Shaping a nanobody against a bacterial helix-turn-helix protein

The target is a bacterial HTH cro/C1-type domain-containing protein, possibly just one domain of it. Its binding site spans helices and loops, with hydrophobic side chains set among charged and polar ones.

Target sequence: MEKKKYNRIKIVLAEKDVSQKSLAEHLNVGQVSVSRWCNNDAQPNIDTFYRIAEYLKVSVCELLNDTNN

Starting binder, a 119-residue nanobody: QLQLVESGGGLVQPGGSLRLSCEASGSISSDSITAWYRQAPGKQRELVAWIYDEDDKGYADSVKGRFTISRDNAKNTVYLQMNSLRPEDTAIYYCAAIFERSGTFKIHWGKGTPVTVSS

Folding the sequences together gives this model.
Amino acid sequence: MEKKKYNRIKIVLAEKDVSQKSLAEHLNVGQVSVSRWCNNDAQPNIDTFYRIAEYLKVSVCELLNDTNN
Amino acid sequence: QLQLVESGGGLVQPGGSLRLSCEASGSISSDSITAWYRQAPGKQRELVAWIYDEDDKGYADSVKGRFTISRDNAKNTVYLQMNSLRPEDTAIYYCAAIFERSGTFKIHWGKGTPVTVSS
């Protein structure tokens, strides 16, 4: 089963010019966790998606890929 | 040094089709995402379509079912097939490569290709 790209965090970080380090510091998590999220090797919890969206000033929906199309 | 060159834009009637091409010259990492953005006059630039690989693609809601992004690795080119075009699709379309440098994601922009949908 091929891994799905469930999130767009990398794209949004690029658009907002926010580093992975800045996001990790804001969330008080390790940079490795953020890197894995950005590569879709792992996913943050639902509440963490909301914290990311608040920090980046986007809606949570902008952080998600619609995999049903 | 990476260069992205868009082509295929032009004037088309509503309901028509265009295919945009984005040819990359230079190295693109396997981890990069190629995307199409567009900017209409007086509007903010918006993401339209993006491709991780042929099995993982995404589209803005406004273009789903009408636009298709694809990649030809042999030609180092990404395409945007635009069908059922509407006047609201009128914009300058930009190819973009999203890549990582020193823990930060950067966007390399193409020059843009204008698309006008008008009767």

All structures and binding outcomes here are computed, with no experiment behind them. Numbering runs sequentially along each chain and follows no antibody scheme. Each candidate makes one change to the running best, initially the starting binder.

Is binding to the target diminished in the E100W variant?

Result: Yes, predicted binding is greatly diminished. The CDR3 glutamate hydrogen-bonds to target Q20. Tryptophan may be too bulky here, but the candidate has no reliable pose to inspect.

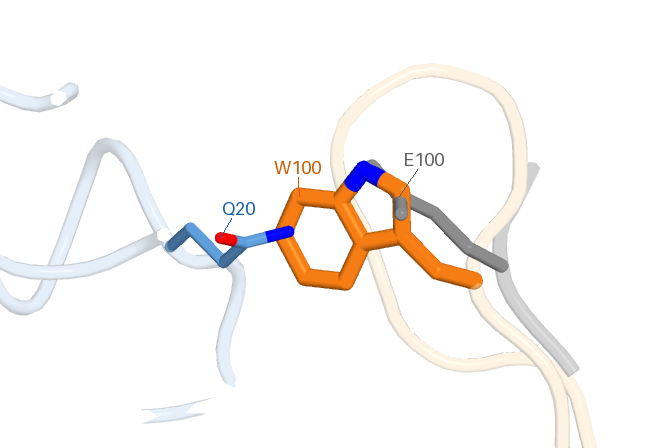
E100W laid onto the earlier pose, with the old side chain gray, the new one orange and target Q20 blue. The close-ups each come from a single predicted structure, whose polar contacts are dashed; only those that persist from model to model count as bonds in the text.

Is I107V worth synthesizing if the goal is tighter binding?

Result: No, it is predicted to bind far worse. In CDR3, isoleucine rests against target A14 and E15. The shorter valine may cover them less well, though no dependable pose emerges to confirm this.

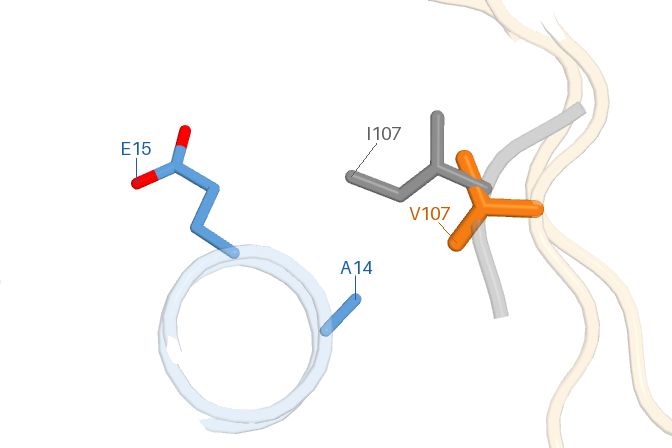
I107V laid onto the earlier pose beside target A14 and E15.

How does binding shift, if at all, with D56Q?

Result: Predicted binding shifts upward, and the change is kept. The CDR2 aspartate only leans on target K5. Glutamine lies against K4 and K5 and hydrogen-bonds to the backbone of K3 and K5, probably because its amide reaches farther and can donate hydrogen bonds.

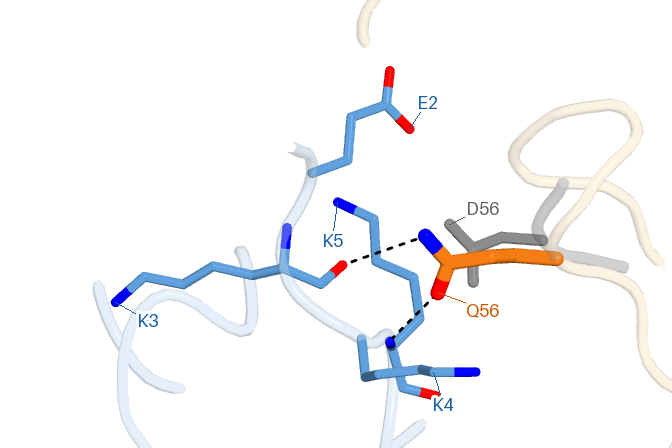
D56Q beside target E2, K3, K4 and K5.

Is I33Q likely to gain or lose affinity?

Result: It is predicted to lose a great deal. The CDR1 isoleucine touches target K10 and I11, while glutamine keeps only I11. Binder L47 gains contact with I11, but binder Y52 loses its hydrogen bonds to target N65 and the N7 backbone. A polar amide seems to unsettle this hydrophobic patch.

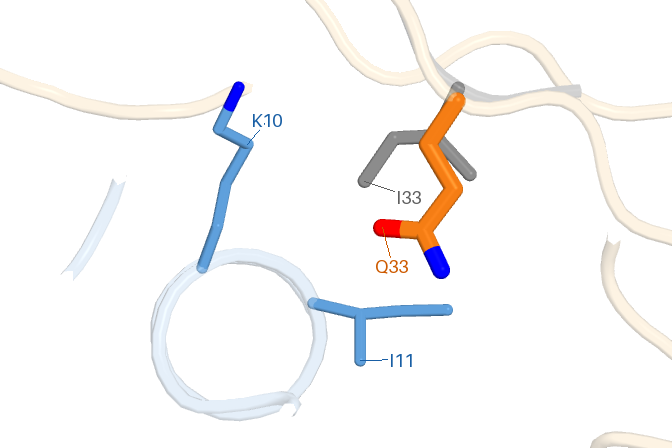
I33Q beside target K10 and I11.

Does Q56R hold the target more firmly than the running best does?

Result: No, far less firmly in the prediction. Glutamine bonds to the backbone of target K3 and K5, whereas the arginine candidate cannot be placed with confidence. The target's lysines there may repel a positive charge.

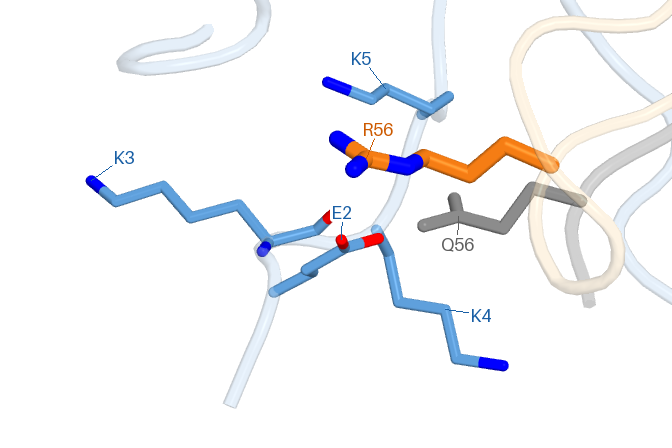
Q56R laid onto the earlier pose beside target E2, K3, K4 and K5.

Does E100Y diminish binding?

Result: Yes, modelled binding falls sharply. Tyrosine can form hydrogen bonds, as the glutamate does with target Q20, yet no trustworthy pose appears. Its large ring may fit poorly.

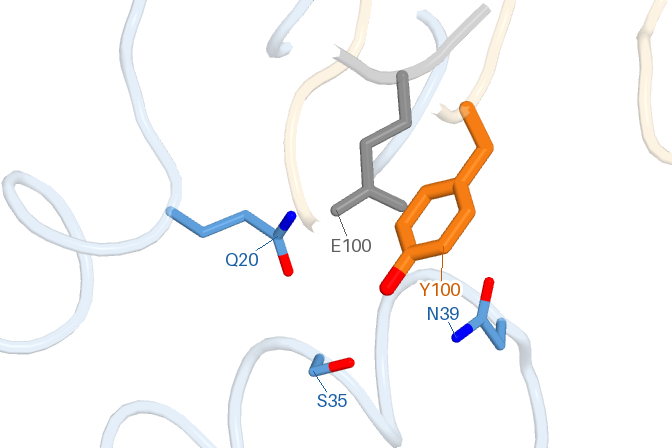
E100Y laid onto the earlier pose beside target Q20, S35 and N39.

Is E100H worth making for a tighter grip?

Result: No, it is expected to bind far worse, again without a settled pose. Three different rings have failed to replace the glutamate facing target Q20, suggesting that its flexibility or negative charge matters.

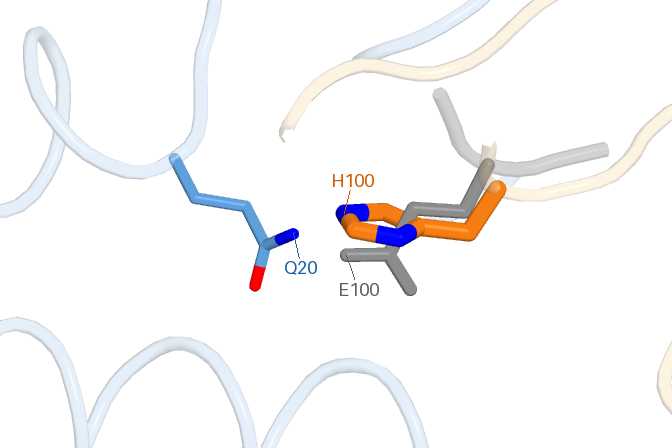
E100H laid onto the earlier pose beside target Q20.

Which way, if any, does E54D move binding?

Result: Computed binding moves upward, making this the running best. The CDR2 glutamate has no lasting target contact. Aspartate forms a salt bridge with target K5, which plausibly outweighs sitting near the like charge of target E2. Binder D53 also ceases to crowd E2, and binder L47 meets target I11.

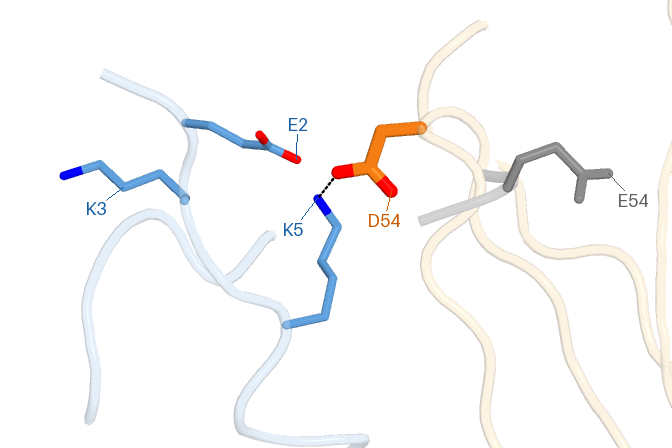
E54D beside target E2, K3 and K5, with the old binder laid onto the new pose.

On this running best, would I107V gain or lose affinity?

Result: It is predicted to lose affinity. Valine keeps isoleucine's contact with target A14 but gives up E15, and binder L47 parts from target I11. Isoleucine's extra carbon appears to supply useful reach.

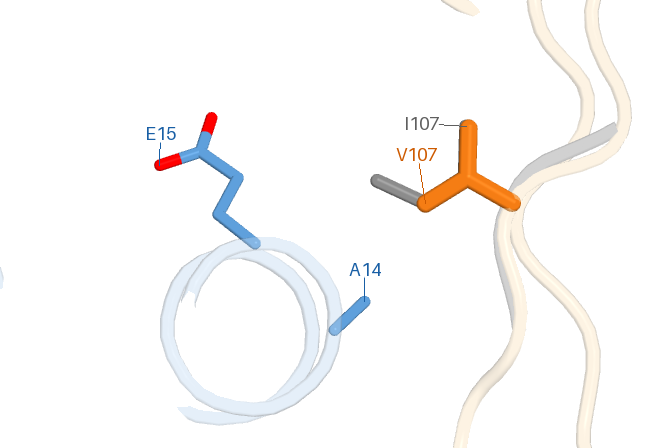
I107V beside target A14 and E15.

Does F105W leave the target more firmly bound?

Result: No, less firmly as modelled. Both rings at this CDR3 position nestle against target K10, L13, A14, Q20 and C38, and binder T104 gains contact with target S19. The contacts do not explain the decline.

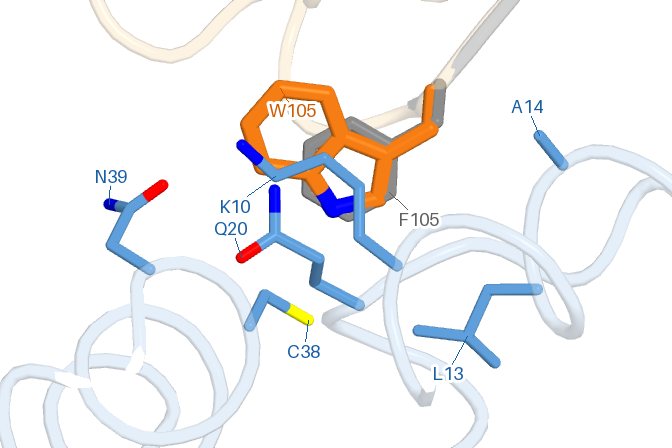
F105W among target K10, L13, A14, Q20, C38 and N39.

Is binding weakened by D31Y?

Result: No, predicted binding is about the same, and the running best stands. The CDR1 aspartate's backbone hydrogen bond to target K10 disappears, and tyrosine finds no steady partner. Other binder residues may compensate: S32 bonds to K10, while I98 and T104 touch target A14 and S19, respectively.

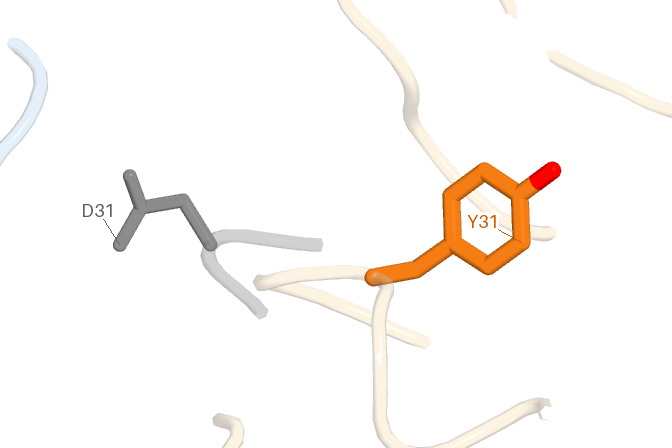
D31Y with the old binder laid onto the new pose and no target residue close enough to draw.

Would I33V be worth synthesizing for tighter binding?

Result: Probably not; computed binding looks unchanged, so isoleucine stays. Valine retains target I11 but loses K10, and binder L47 leaves I11. Glutamine also lost K10, so its penalty more likely reflects polarity or shape than that missing contact.

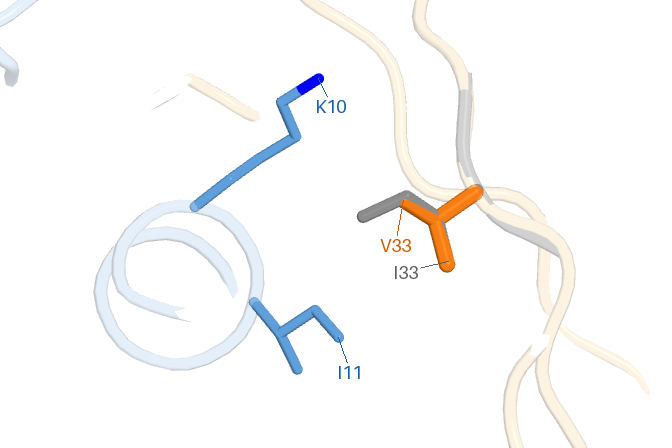
I33V beside target K10 and I11.

How does binding respond to F105D?

Result: Predicted binding hardly shifts, and the change is not kept. Aspartate gives up the ring's packing against target L13, Q20 and C38, but still touches K10 and A14, adding a salt bridge to K10 and a hydrogen bond to Q20. These polar links apparently offset the losses, which include the hydrogen bonds from binder D31 to K10 and binder E100 to Q20.

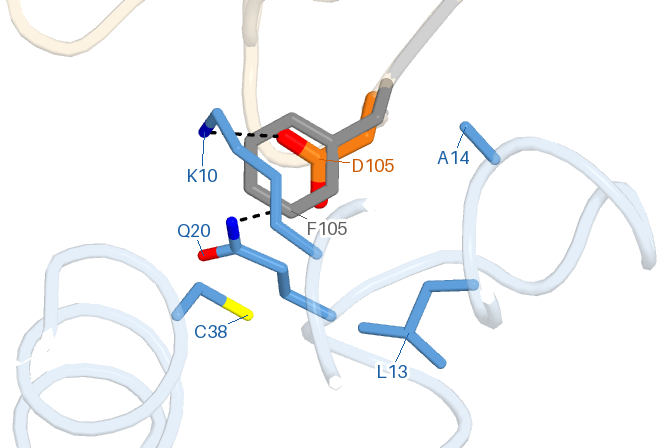
F105D among target K10, L13, A14, Q20 and C38.

Should we expect Y52W to gain or lose affinity?

Result: A gain is predicted, and the change is carried forward. The CDR2 tyrosine touches target K5 and hydrogen-bonds to N65 and the N7 backbone. Tryptophan drops those bonds and lies against both K5 and N65. Its broader ring may more than repay the loss.

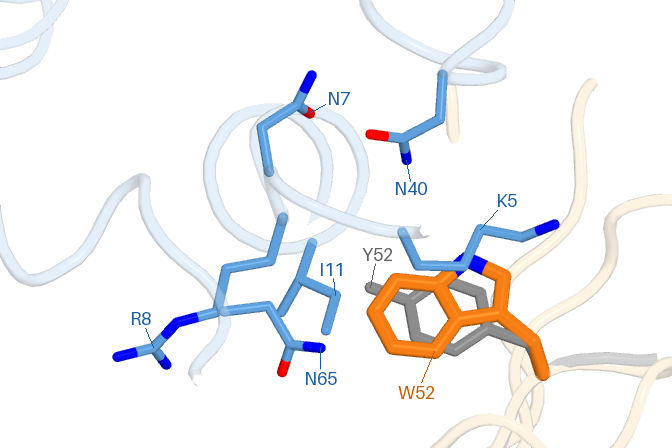
Y52W among target K5, N7, R8, I11, N40 and N65.

Does T104L grip the target more firmly than the running best?

Result: No, about as firmly in the prediction, so threonine remains. Either side chain at this CDR3 position touches target S19, while binder G103 loses a backbone hydrogen bond to target Q20 in the candidate. Extra hydrophobic bulk seems to offer little beside a small polar serine.

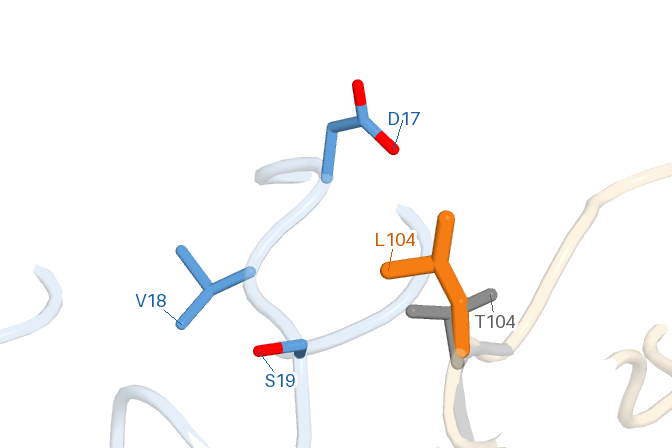
T104L beside target D17, V18 and S19.

Is binding diminished with G103R?

Result: No, modelled binding holds level, and glycine stays. Arginine loses this CDR3 position's backbone-to-backbone hydrogen bond with target Q20 but keeps another from its backbone to Q20. Its long side chain adds no contact.

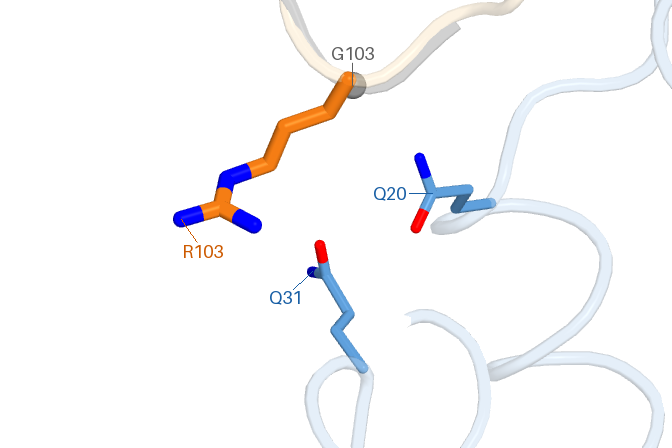
G103R beside target Q20 and Q31.

Is K57Y worth making if tighter binding is the aim?

Result: Probably not; predicted binding is much the same, and lysine is retained. This CDR2 lysine only grazes target N65 and D66. Tyrosine hydrogen-bonds through its backbone to target N65 and N69 and rests on N69. That residue ends the chain and may be too mobile to offer much.

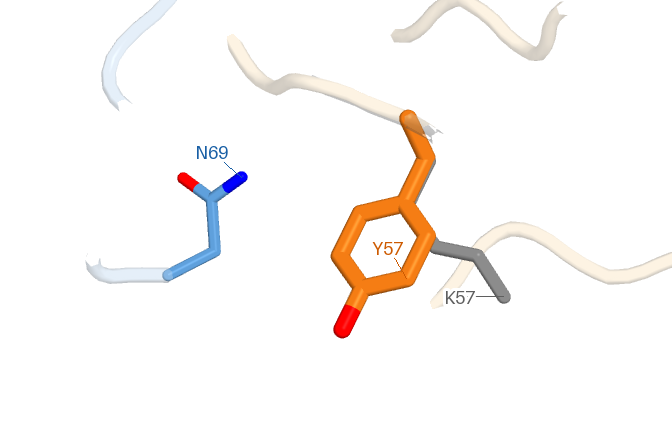
K57Y beside target N69.

The overall best design combines D56Q, E54D and Y52W, all in CDR2. Its interface is confidently modelled, and it is predicted to bind far better than the starting binder.

Final sequence: QLQLVESGGGLVQPGGSLRLSCEASGSISSDSITAWYRQAPGKQRELVAWIWDDDQKGYADSVKGRFTISRDNAKNTVYLQMNSLRPEDTAIYYCAAIFERSGTFKIHWGKGTPVTVSS

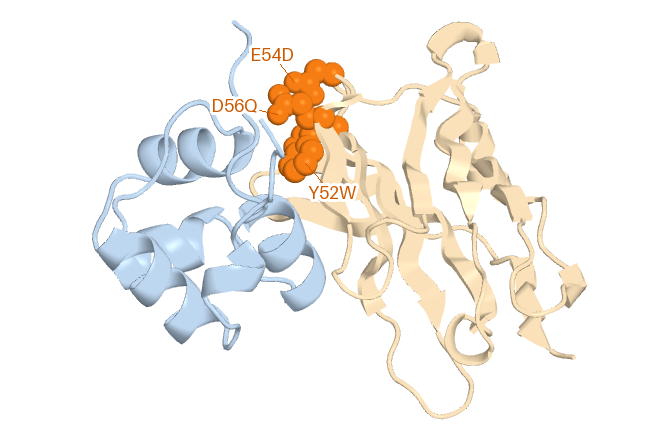
The final complex, with the target pale blue, the binder pale orange and side chains that differ from the start as orange spheres.

Against this target, the predictions favor a CDR2 matched to the lysine-rich loop around target K5: a broad aromatic ring at binder position 52, a short acid at 54 and a neutral amide at 56. On the target's helices, they favor a branched hydrophobic side chain at binder position 33, isoleucine at 107 and glutamate at 100. Position 105 accepts either phenylalanine's packing or aspartate's polar links.

Other binder residues support the modelled interface but remain untested: Y37 meets target E15, W50 and I98 touch target I11, and K64 and K106 pair with target D66 and D17, respectively.

The predictions disfavor rings at binder position 100, arginine at 56, glutamine at 33, valine at 107 and tryptophan at 105. The changes tried at 31, 57, 103 and 104 bring no predicted benefit, even where they add contacts.